# Mutations in a minibinder against the plasmid-encoded fimbriae regulatory protein

The starting design is a 90-residue minibinder that sits across helices and a neighbouring loop of its target, the plasmid-encoded fimbriae regulatory protein of Enterobacteriaceae. All structures and binding effects described here are computational predictions that experiments would have to confirm.

Target sequence: MSESIVTKIISIVQERQNMDDGAPVKTRDIADAAGLSIYQVRLYLEQLHDVGVLEKVNAGKGVPGLWRLL

Starting design: SRAALRRRLVRLYRRLRRIKASGFPSPEQYRRYFRIFEAYWPDLGITSVERVVHPDGDVAYVLNGETVYEDDLFDFLLALLREAIARLSQ

Co-folded model of the target and the binder:
Amino acid sequence: MSESIVTKIISIVQERQNMDDGAPVKTRDIADAAGLSIYQVRLYLEQLHDVGVLEKVNAGKGVPGLWRLL
Amino acid sequence: SRAALRRRLVRLYRRLRRIKASGFPSPEQYRRYFRIFEAYWPDLGITSVERVVHPDGDVAYVLNGETVYEDDLFDFLLALLREAIARLSQ
Repeated sequence: MSESIVTKIISIVQERQNMDDGAPVKTRDIADAAGLSIYQVRLYLEQLHDVGVLEKVNAGKGVPGLWRLL
Repeated sequence: SRAALRRRLVRLYRRLRRIKASGFPSPEQYRRYFRIFEAYWPDLGITSVERVVHPDGDVAYVLNGETVYEDDLFDFLLALLREAIARLSQ
């Protein structure tokens, strides 16, 4: 597990939430800010979700993935 | 044959599982695997595919009328393969 990638993703989510009054952050926006593919970012977000660092805010079909720090 | 198709889908499923576990380092690698997957659309029951790019840059795929955003695409494809393999096992 790359510590720098995970730390970078968490920092991006924190920064975006700070700027947007805690609003959840789209997977696409995190990927763009991190300079990583959306598929790679999604896998890290899933791992962070599994260990309780993030929550996935939307669970509906056909909607963009949204993430928030717990 | 049914058995041969099943074996090919199992190999594709295992390959996608491995890629998901390690992450794609580049969109180019993903596009290569997506092209391989496209050869199996009829065997998976997919007859309609549309890629939609929204004004904010977000990307979705409409597969037989069902919208799947790009970040969910791998999980959707894995589920679709799992279902097809199950049908071929019966």

The binder's third helix presents a row of acidic side chains. Glu70 forms a salt bridge with target Arg28, Asp71 hydrogen-bonds to target Thr27, and Asp72 pairs with target Arg42 and Lys56. Binder Asp75 also pairs with Arg42, close to target Glu46.

Around this row, binder Phe24, Tyr30 and Phe74 gather against target Tyr39, while binder Asp56 and Asp58 engage target Lys26. Thr67 and Tyr69, on the binder's third strand, rest on the target loop spanning Gly62 to Pro64.

## 1. Pro25Leu/Asp75Phe

With Pro25Leu/Asp75Phe, predicted affinity increases greatly. Pro25, in a binder loop, only grazes target Gln40, whereas Leu25 lies against target Tyr39 and Leu43 and makes a backbone hydrogen bond to Gln40. Phe75 trades the aspartate's salt bridge for packing against target Arg42, Leu43 and Glu46.

Better nonpolar coverage and relief of repulsion from Glu46 are both plausible causes, although the two mutations are not separated. This mutant becomes the working design.

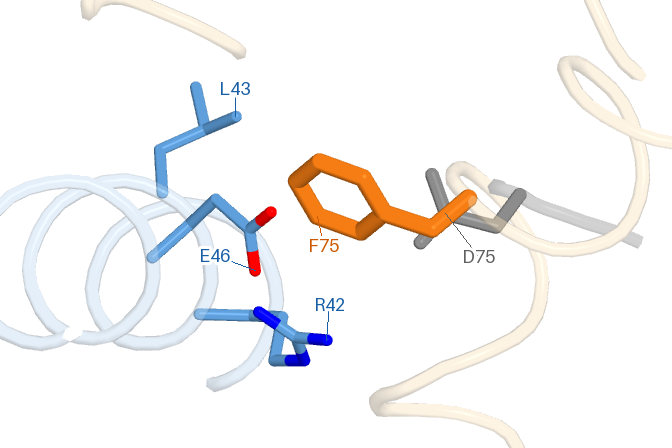
Asp75Phe is shown with the old side chain in gray, the new one in orange, and target Arg42, Leu43 and Glu46 in blue. Only one of the repeated predictions is pictured each time, with dashes for its possible hydrogen bonds; the description keeps to bonds found in a majority of the models.

## 2. Lys20Glu/Tyr30Glu

The modelled interface deteriorates sharply with Lys20Glu/Tyr30Glu. In the first helix, Lys20 lightly touches target Leu43 and Glu46, and Glu20 settles against Leu43, possibly an uncomfortable place for negative charge. In the second helix, Glu30 keeps the tyrosine's contact with target Tyr39 and adds Ser37 and the Ile38 backbone. Binder Leu25, however, loses its packing on target Tyr39 and Leu43. The pair is discarded.

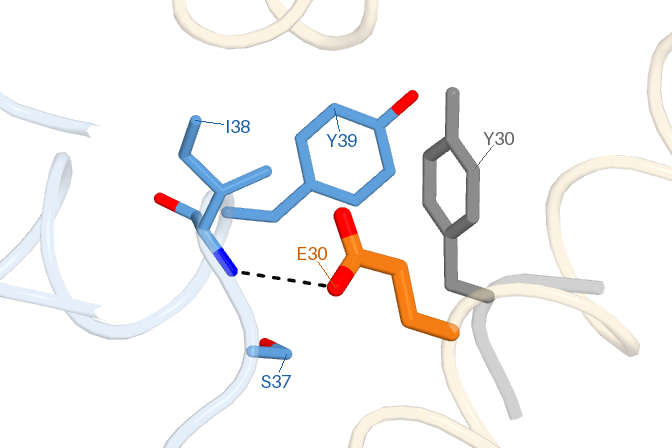
Tyr30Glu appears with target Ser37, Ile38 and Tyr39, the old binder superimposed on the new pose.

## 3. Leu25Tyr/Glu70Gln

Leu25Tyr/Glu70Gln causes a large decrease in predicted affinity. The binder can no longer be placed reliably, so its new contacts are unknown. Tyrosine may be too bulky for the leucine's site on target Tyr39 and Leu43, while glutamine removes a charge from a residue that hydrogen-bonds to Tyr39.

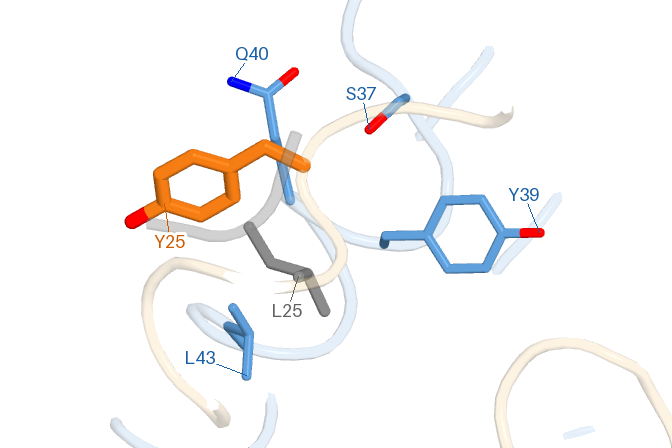
Leu25Tyr is shown with target Ser37, Tyr39, Gln40 and Leu43.

## 4. Phe24Glu/Leu25Ala

Predicted affinity decreases for the loop mutant Phe24Glu/Leu25Ala. Position 24 exchanges marginal contacts with target Gln40 and Leu43 for an equally faint one with Tyr44. Ala25 keeps none of the leucine's contacts, and binder Gly23 loses its backbone hydrogen bond to target Gln40. Lost packing is a likely cause, and the working design stays as it is.

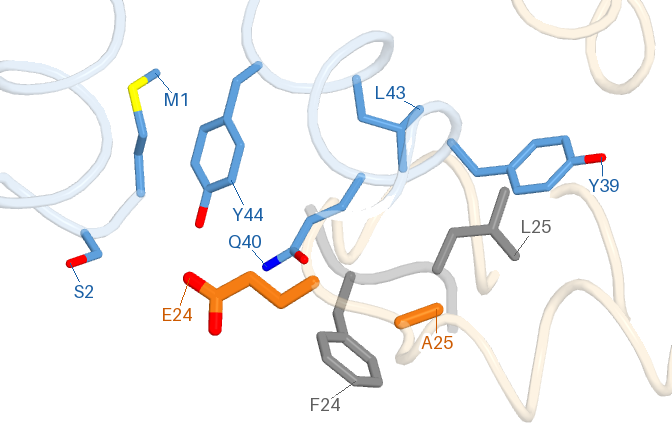
Leu25Ala and Phe24Glu are drawn with target Tyr39, Gln40, Leu43 and Tyr44.

## 5. Lys20Arg

Lys20Arg leaves predicted affinity essentially unchanged. Arginine turns a glancing contact with target Glu46 into a salt bridge, and binder Glu70 regains its starting bridge to target Arg28. Exposed ion pairs often repay little more than the cost of displacing water, which may apply here. Lys20 is retained.

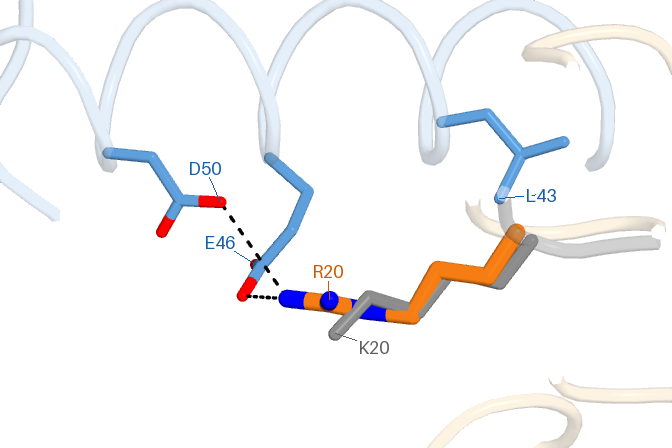
Lys20Arg is shown with target Leu43, Glu46 and Asp50.

## 6. Tyr69Trp/Asp71Val

On introducing Tyr69Trp/Asp71Val, the modelled interface deteriorates severely, and no dependable binding geometry emerges. Valine cannot reproduce the hydrogen bonds from Asp71 to target Thr27 and the Gly65 backbone. Tryptophan may also fit the target's Gly62 to Pro64 loop less well than tyrosine. Either mutation could be responsible.

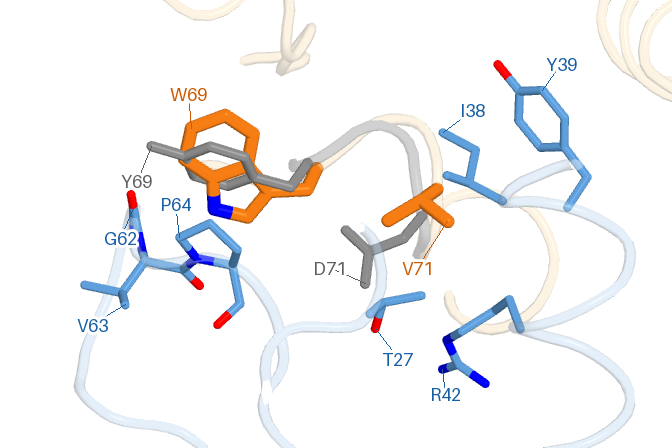
Asp71Val and Tyr69Trp appear with target Thr27, Ile38, Gly62, Val63 and Pro64.

## 7. Tyr30Trp/Asp71Gln

Predicted affinity decreases steeply with Tyr30Trp/Asp71Gln, and the binder's position becomes uncertain. Glutamine can form hydrogen bonds, but it is longer than aspartate and neutral, so it may not suit the site at target Thr27 and Gly65. Tryptophan also enlarges the ring that rests on target Tyr39, which leaves the cause unresolved.

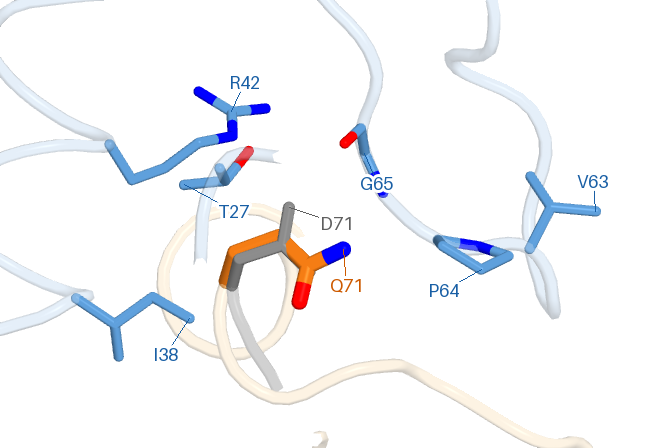
Asp71Gln is drawn with target Thr27, Ile38, Arg42 and Gly65.

## 8. Gly57Asn/Phe75Tyr

Gly57Asn/Phe75Tyr makes the modelled interface deteriorate greatly, leaving no trustworthy arrangement to inspect. Gly57, on the second strand, only brushes target Arg28, but asparagine there could restrict the binder's backbone. Tyr75 adds a hydroxyl that may be hard to accommodate among target Arg42, Leu43 and Glu46.

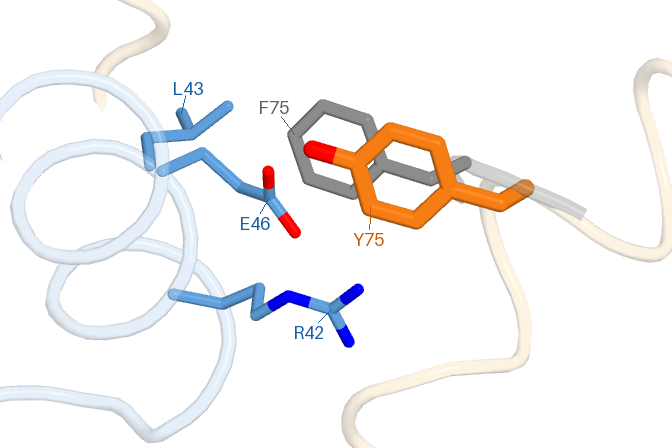
Phe75Tyr is shown with target Arg42, Leu43 and Glu46.

## 9. Tyr30Glu

With Tyr30Glu alone, predicted affinity increases. Glutamate preserves the tyrosine's packing on target Tyr39 and adds a hydrogen bond to Ser37, while binder Glu70 recovers its salt bridge with target Arg28. A hydrogen-bond acceptor appears to suit this spot, and the mutation joins the working design. The result also implicates Lys20Glu, alone or in combination, in the loss seen for mutant 2.

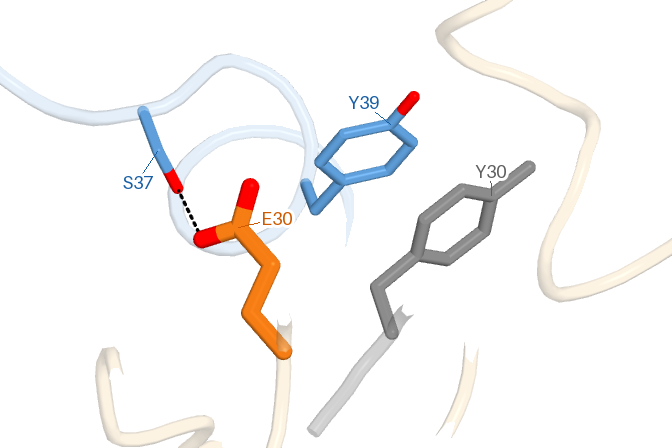
Tyr30Glu is drawn with target Ser37 and Tyr39.

## 10. Ile19Arg/Phe75Tyr

A large decrease in predicted affinity follows Ile19Arg/Phe75Tyr, and the complex cannot be modelled with confidence. Ile19, in the first helix, has minimal contact with target Leu43, so arginine might instead disturb the binder's own packing. Tyr75 is shared with mutant 8, which casts suspicion on its hydroxyl without isolating it.

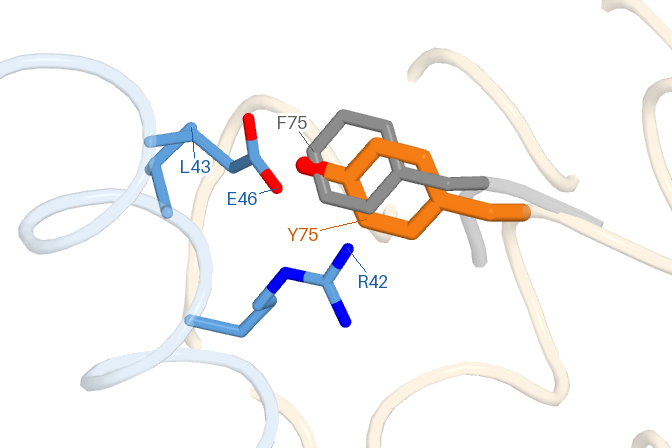
Target Arg42, Leu43 and Glu46 are shown around Phe75Tyr.

## 11. Phe24Glu/Ala60Ser

The modelled interface improves with Phe24Glu/Ala60Ser. Where Phe24 only skims target Gln40 and Leu43, Glu24 hydrogen-bonds to target Tyr44. Position 60, on the second strand, has no persistent target contact before or after, although nearby Asp58 gains packing on target Arg28.

The new hydrogen bond may explain the gain, but an indirect effect of serine is possible. Since mutant 4 also carries Glu24, its loss more probably reflects Leu25Ala. Glu24 and Ser60 are both carried forward.

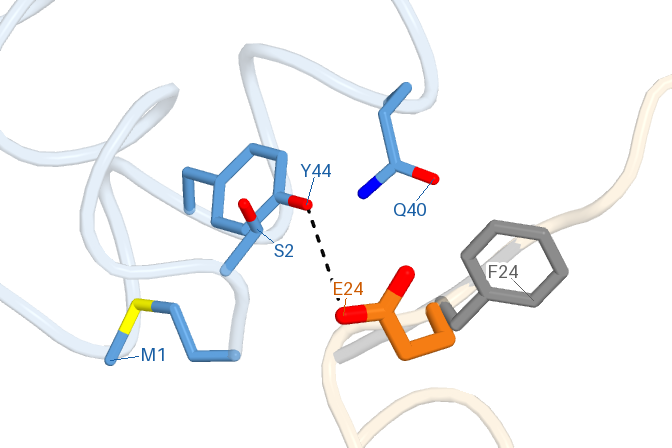
Phe24Glu appears with target Met1, Ser2, Gln40 and Tyr44.

## 12. Glu24Leu/Asp72Lys

For Glu24Leu/Asp72Lys, predicted affinity decreases sharply. Leucine gives up the hydrogen bond to target Tyr44. Lys72 forfeits the salt bridges to target Arg42 and Lys56 and puts a positive charge beside Arg42. It finds new contacts with target Gly60, Lys61 and Val63, but these apparently cannot make up for the losses.

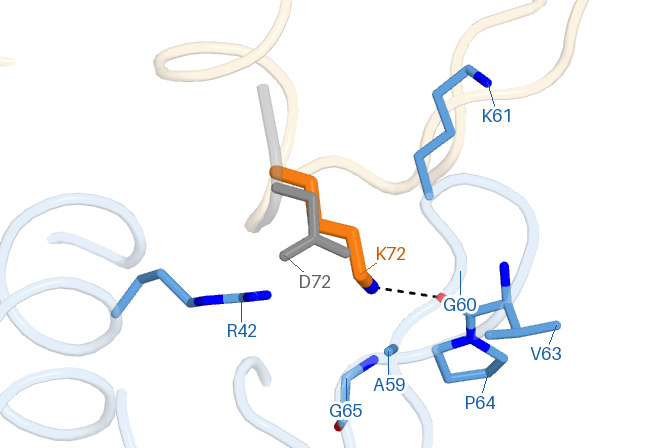
Asp72Lys is shown with target Arg42, Gly60, Lys61 and Val63.

## 13. Asp71Glu/Phe75Asp

The modelled interface deteriorates greatly with Asp71Glu/Phe75Asp. Glu71 keeps the aspartate's contacts with target Thr27, Ile38 and Gly65, whereas Asp75 retains none of the phenylalanine's packing. Hydrogen bonds from binder Ala21, Glu24 and Leu25 to the target also disappear. This pattern points to position 75 as the likelier cause.

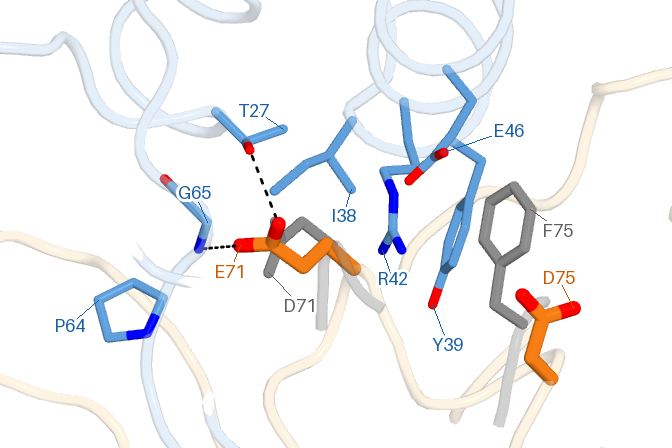
Asp71Glu and Phe75Asp are drawn with target Thr27, Ile38, Arg42, Glu46 and Gly65.

## 14. Ser22Tyr

Ser22Tyr decreases predicted affinity. At the end of the first helix, serine has fleeting contact with target Met1 and Gln47, and the much larger tyrosine still only grazes Gln47. Neighbouring binder Ala21 loses its backbone hydrogen bond to Gln47, suggesting that the ring unsettles this edge without adding useful packing.

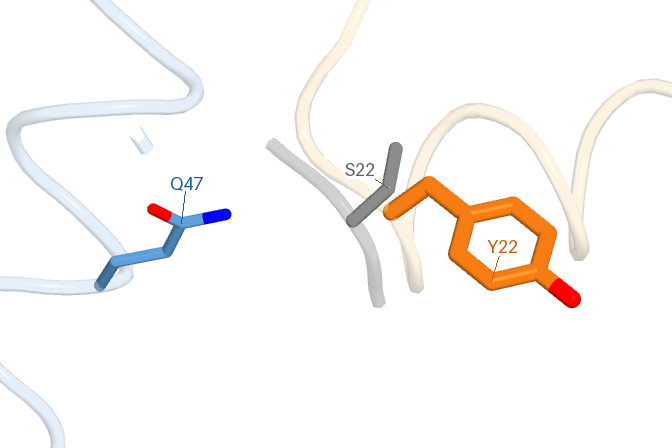
Ser22Tyr is shown with target Gln47.

## 15. Trp41Phe/Phe75Asp

With Trp41Phe/Phe75Asp, predicted affinity decreases severely, and the binder has no well-defined placement. Trp41, in the second helix, makes no lasting target contact, so any effect there probably acts through the fold. As in mutant 13, aspartate removes the ring from target Leu43 and would bring negative charge near Glu46.

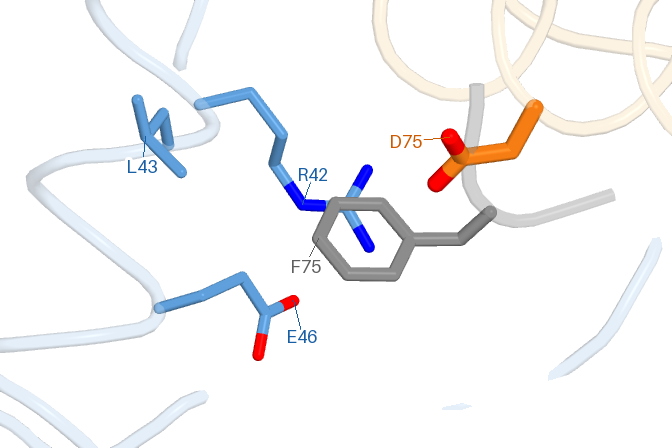
Phe75Asp appears with target Arg42, Leu43 and Glu46.

## 16. Thr67Ser/Glu70Val

Thr67Ser/Glu70Val produces a major deterioration of the modelled interface, and the new contacts cannot be assigned. Serine trims a methyl group from the residue resting on target Gly62. Valine seems the more disruptive change, because it can form neither the glutamate's salt bridge to target Arg28 nor its hydrogen bond to Tyr39.

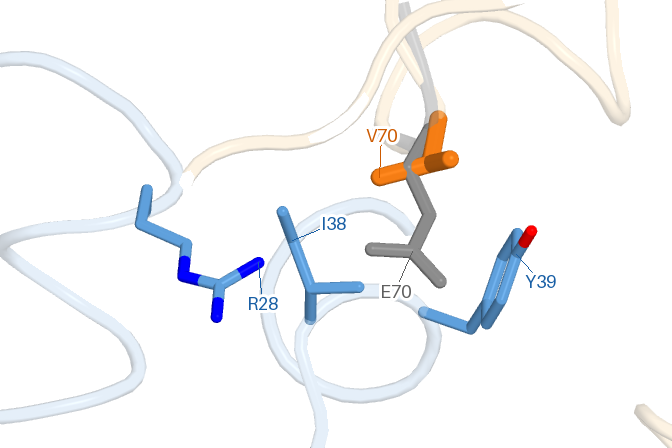
Glu70Val is drawn with target Arg28, Ile38 and Tyr39.

## 17. Phe76Tyr

Predicted affinity holds about level with Phe76Tyr. Neither ring engages the target steadily from this third-helix position, which probably explains the tolerance. Elsewhere, binder Glu24 switches its hydrogen bond from target Tyr44 to the Met1 backbone. The working design keeps Phe76.

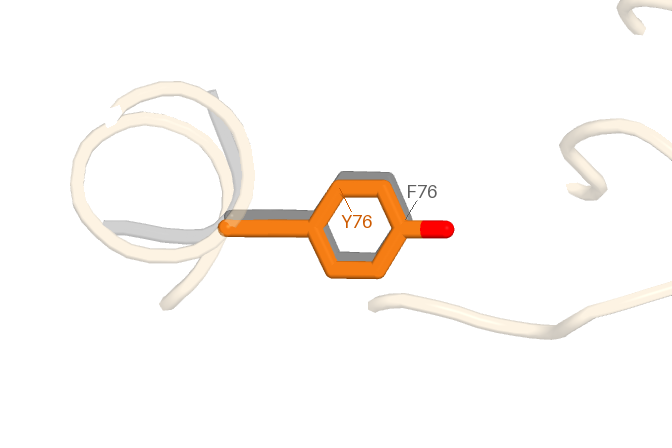
Phe76Tyr is shown with no target residue near enough to be drawn.

## 18. Phe34Met

Phe34Met has no appreciable effect on predicted affinity. Phe34, in the second helix, leans on target Tyr39, and methionine scarcely reaches it. This particular contact therefore seems to contribute little, and the mutation is not adopted.

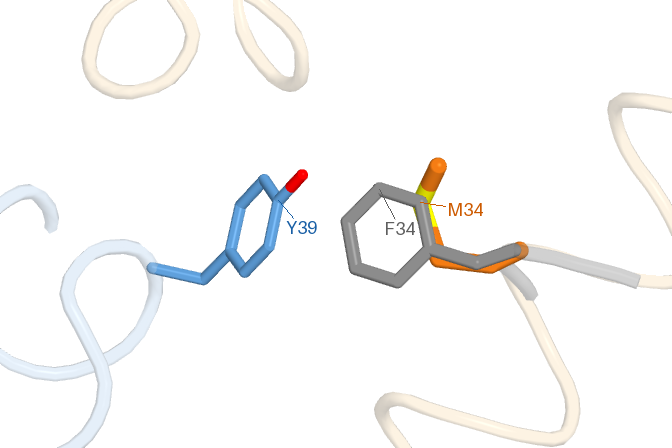
Phe34Met appears with target Tyr39.

## 19. Lys20Ile/Asp58His

The modelled interface deteriorates sharply with Lys20Ile/Asp58His. Position 20 remains at the fringe of target Leu43. On the second strand, His58 lies against target Lys26 and Pro64 but lacks the aspartate's salt bridges to Lys26 and Arg28. The binder shifts, perhaps for want of that anchor, and loses hydrogen bonds to target Gln40, Tyr44 and Gln47.

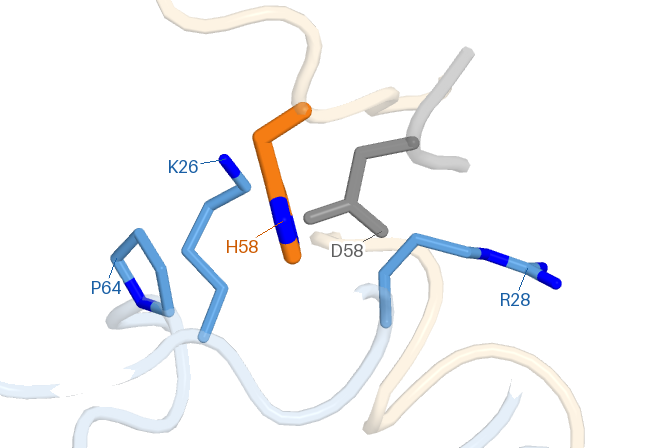
Asp58His is shown with target Lys26, Arg28 and Pro64.

## The final design and what the target favors

The best design overall is mutant 11, which carries Phe24Glu/Pro25Leu/Tyr30Glu/Ala60Ser/Asp75Phe relative to the start. Its predicted affinity is far higher than that of the starting design, and its interface is modelled with confidence.

Final design: SRAALRRRLVRLYRRLRRIKASGELSPEQERRYFRIFEAYWPDLGITSVERVVHPDGDVSYVLNGETVYEDDLFFFLLALLREAIARLSQ

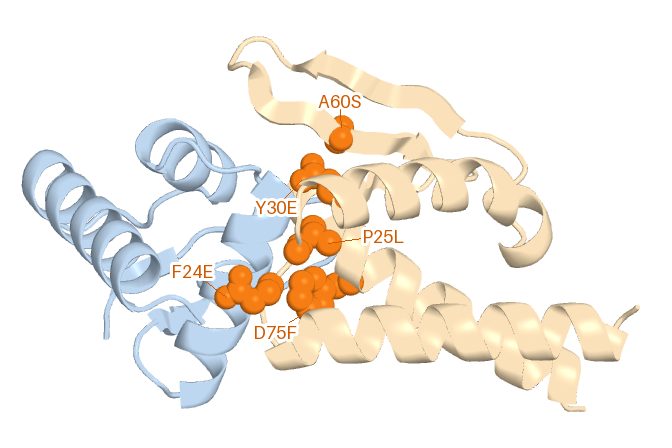
The whole final complex is shown with the target in pale blue, the binder in pale orange, and the side chains that differ from the start as orange spheres.

The predictions favor nonpolar side chains over target Tyr39 and Leu43, supplied notably by binder Leu25 and Phe75. These arrive together in the one large gain, and every mutant that replaces either fares worse, though always alongside another mutation.

Around that patch, they favor acidic side chains facing basic or hydrogen-bonding partners. Binder Asp56, Asp58 and Glu70 serve the target's Lys26 and Arg28 site, Asp71 meets target Thr27 and Gly65, and Asp72 pairs with target Arg42 and Lys56. Glutamate is preferred to tyrosine at binder position 30, beside target Ser37, and probably to phenylalanine at position 24, beside target Tyr44.

The predictions argue against placing acids near target Leu43 and Glu46, removing or reversing the charges at binder positions 58 and 70 to 72, and putting tyrosine at position 22 or, less certainly, 75. Most of these cautions rest on paired mutations. Overall, the favored binder covers the nonpolar patch, matches the surrounding charges, and preserves the backbone hydrogen bonds from its Ala21, Gly23 and Leu25 to target Gln47 and Gln40.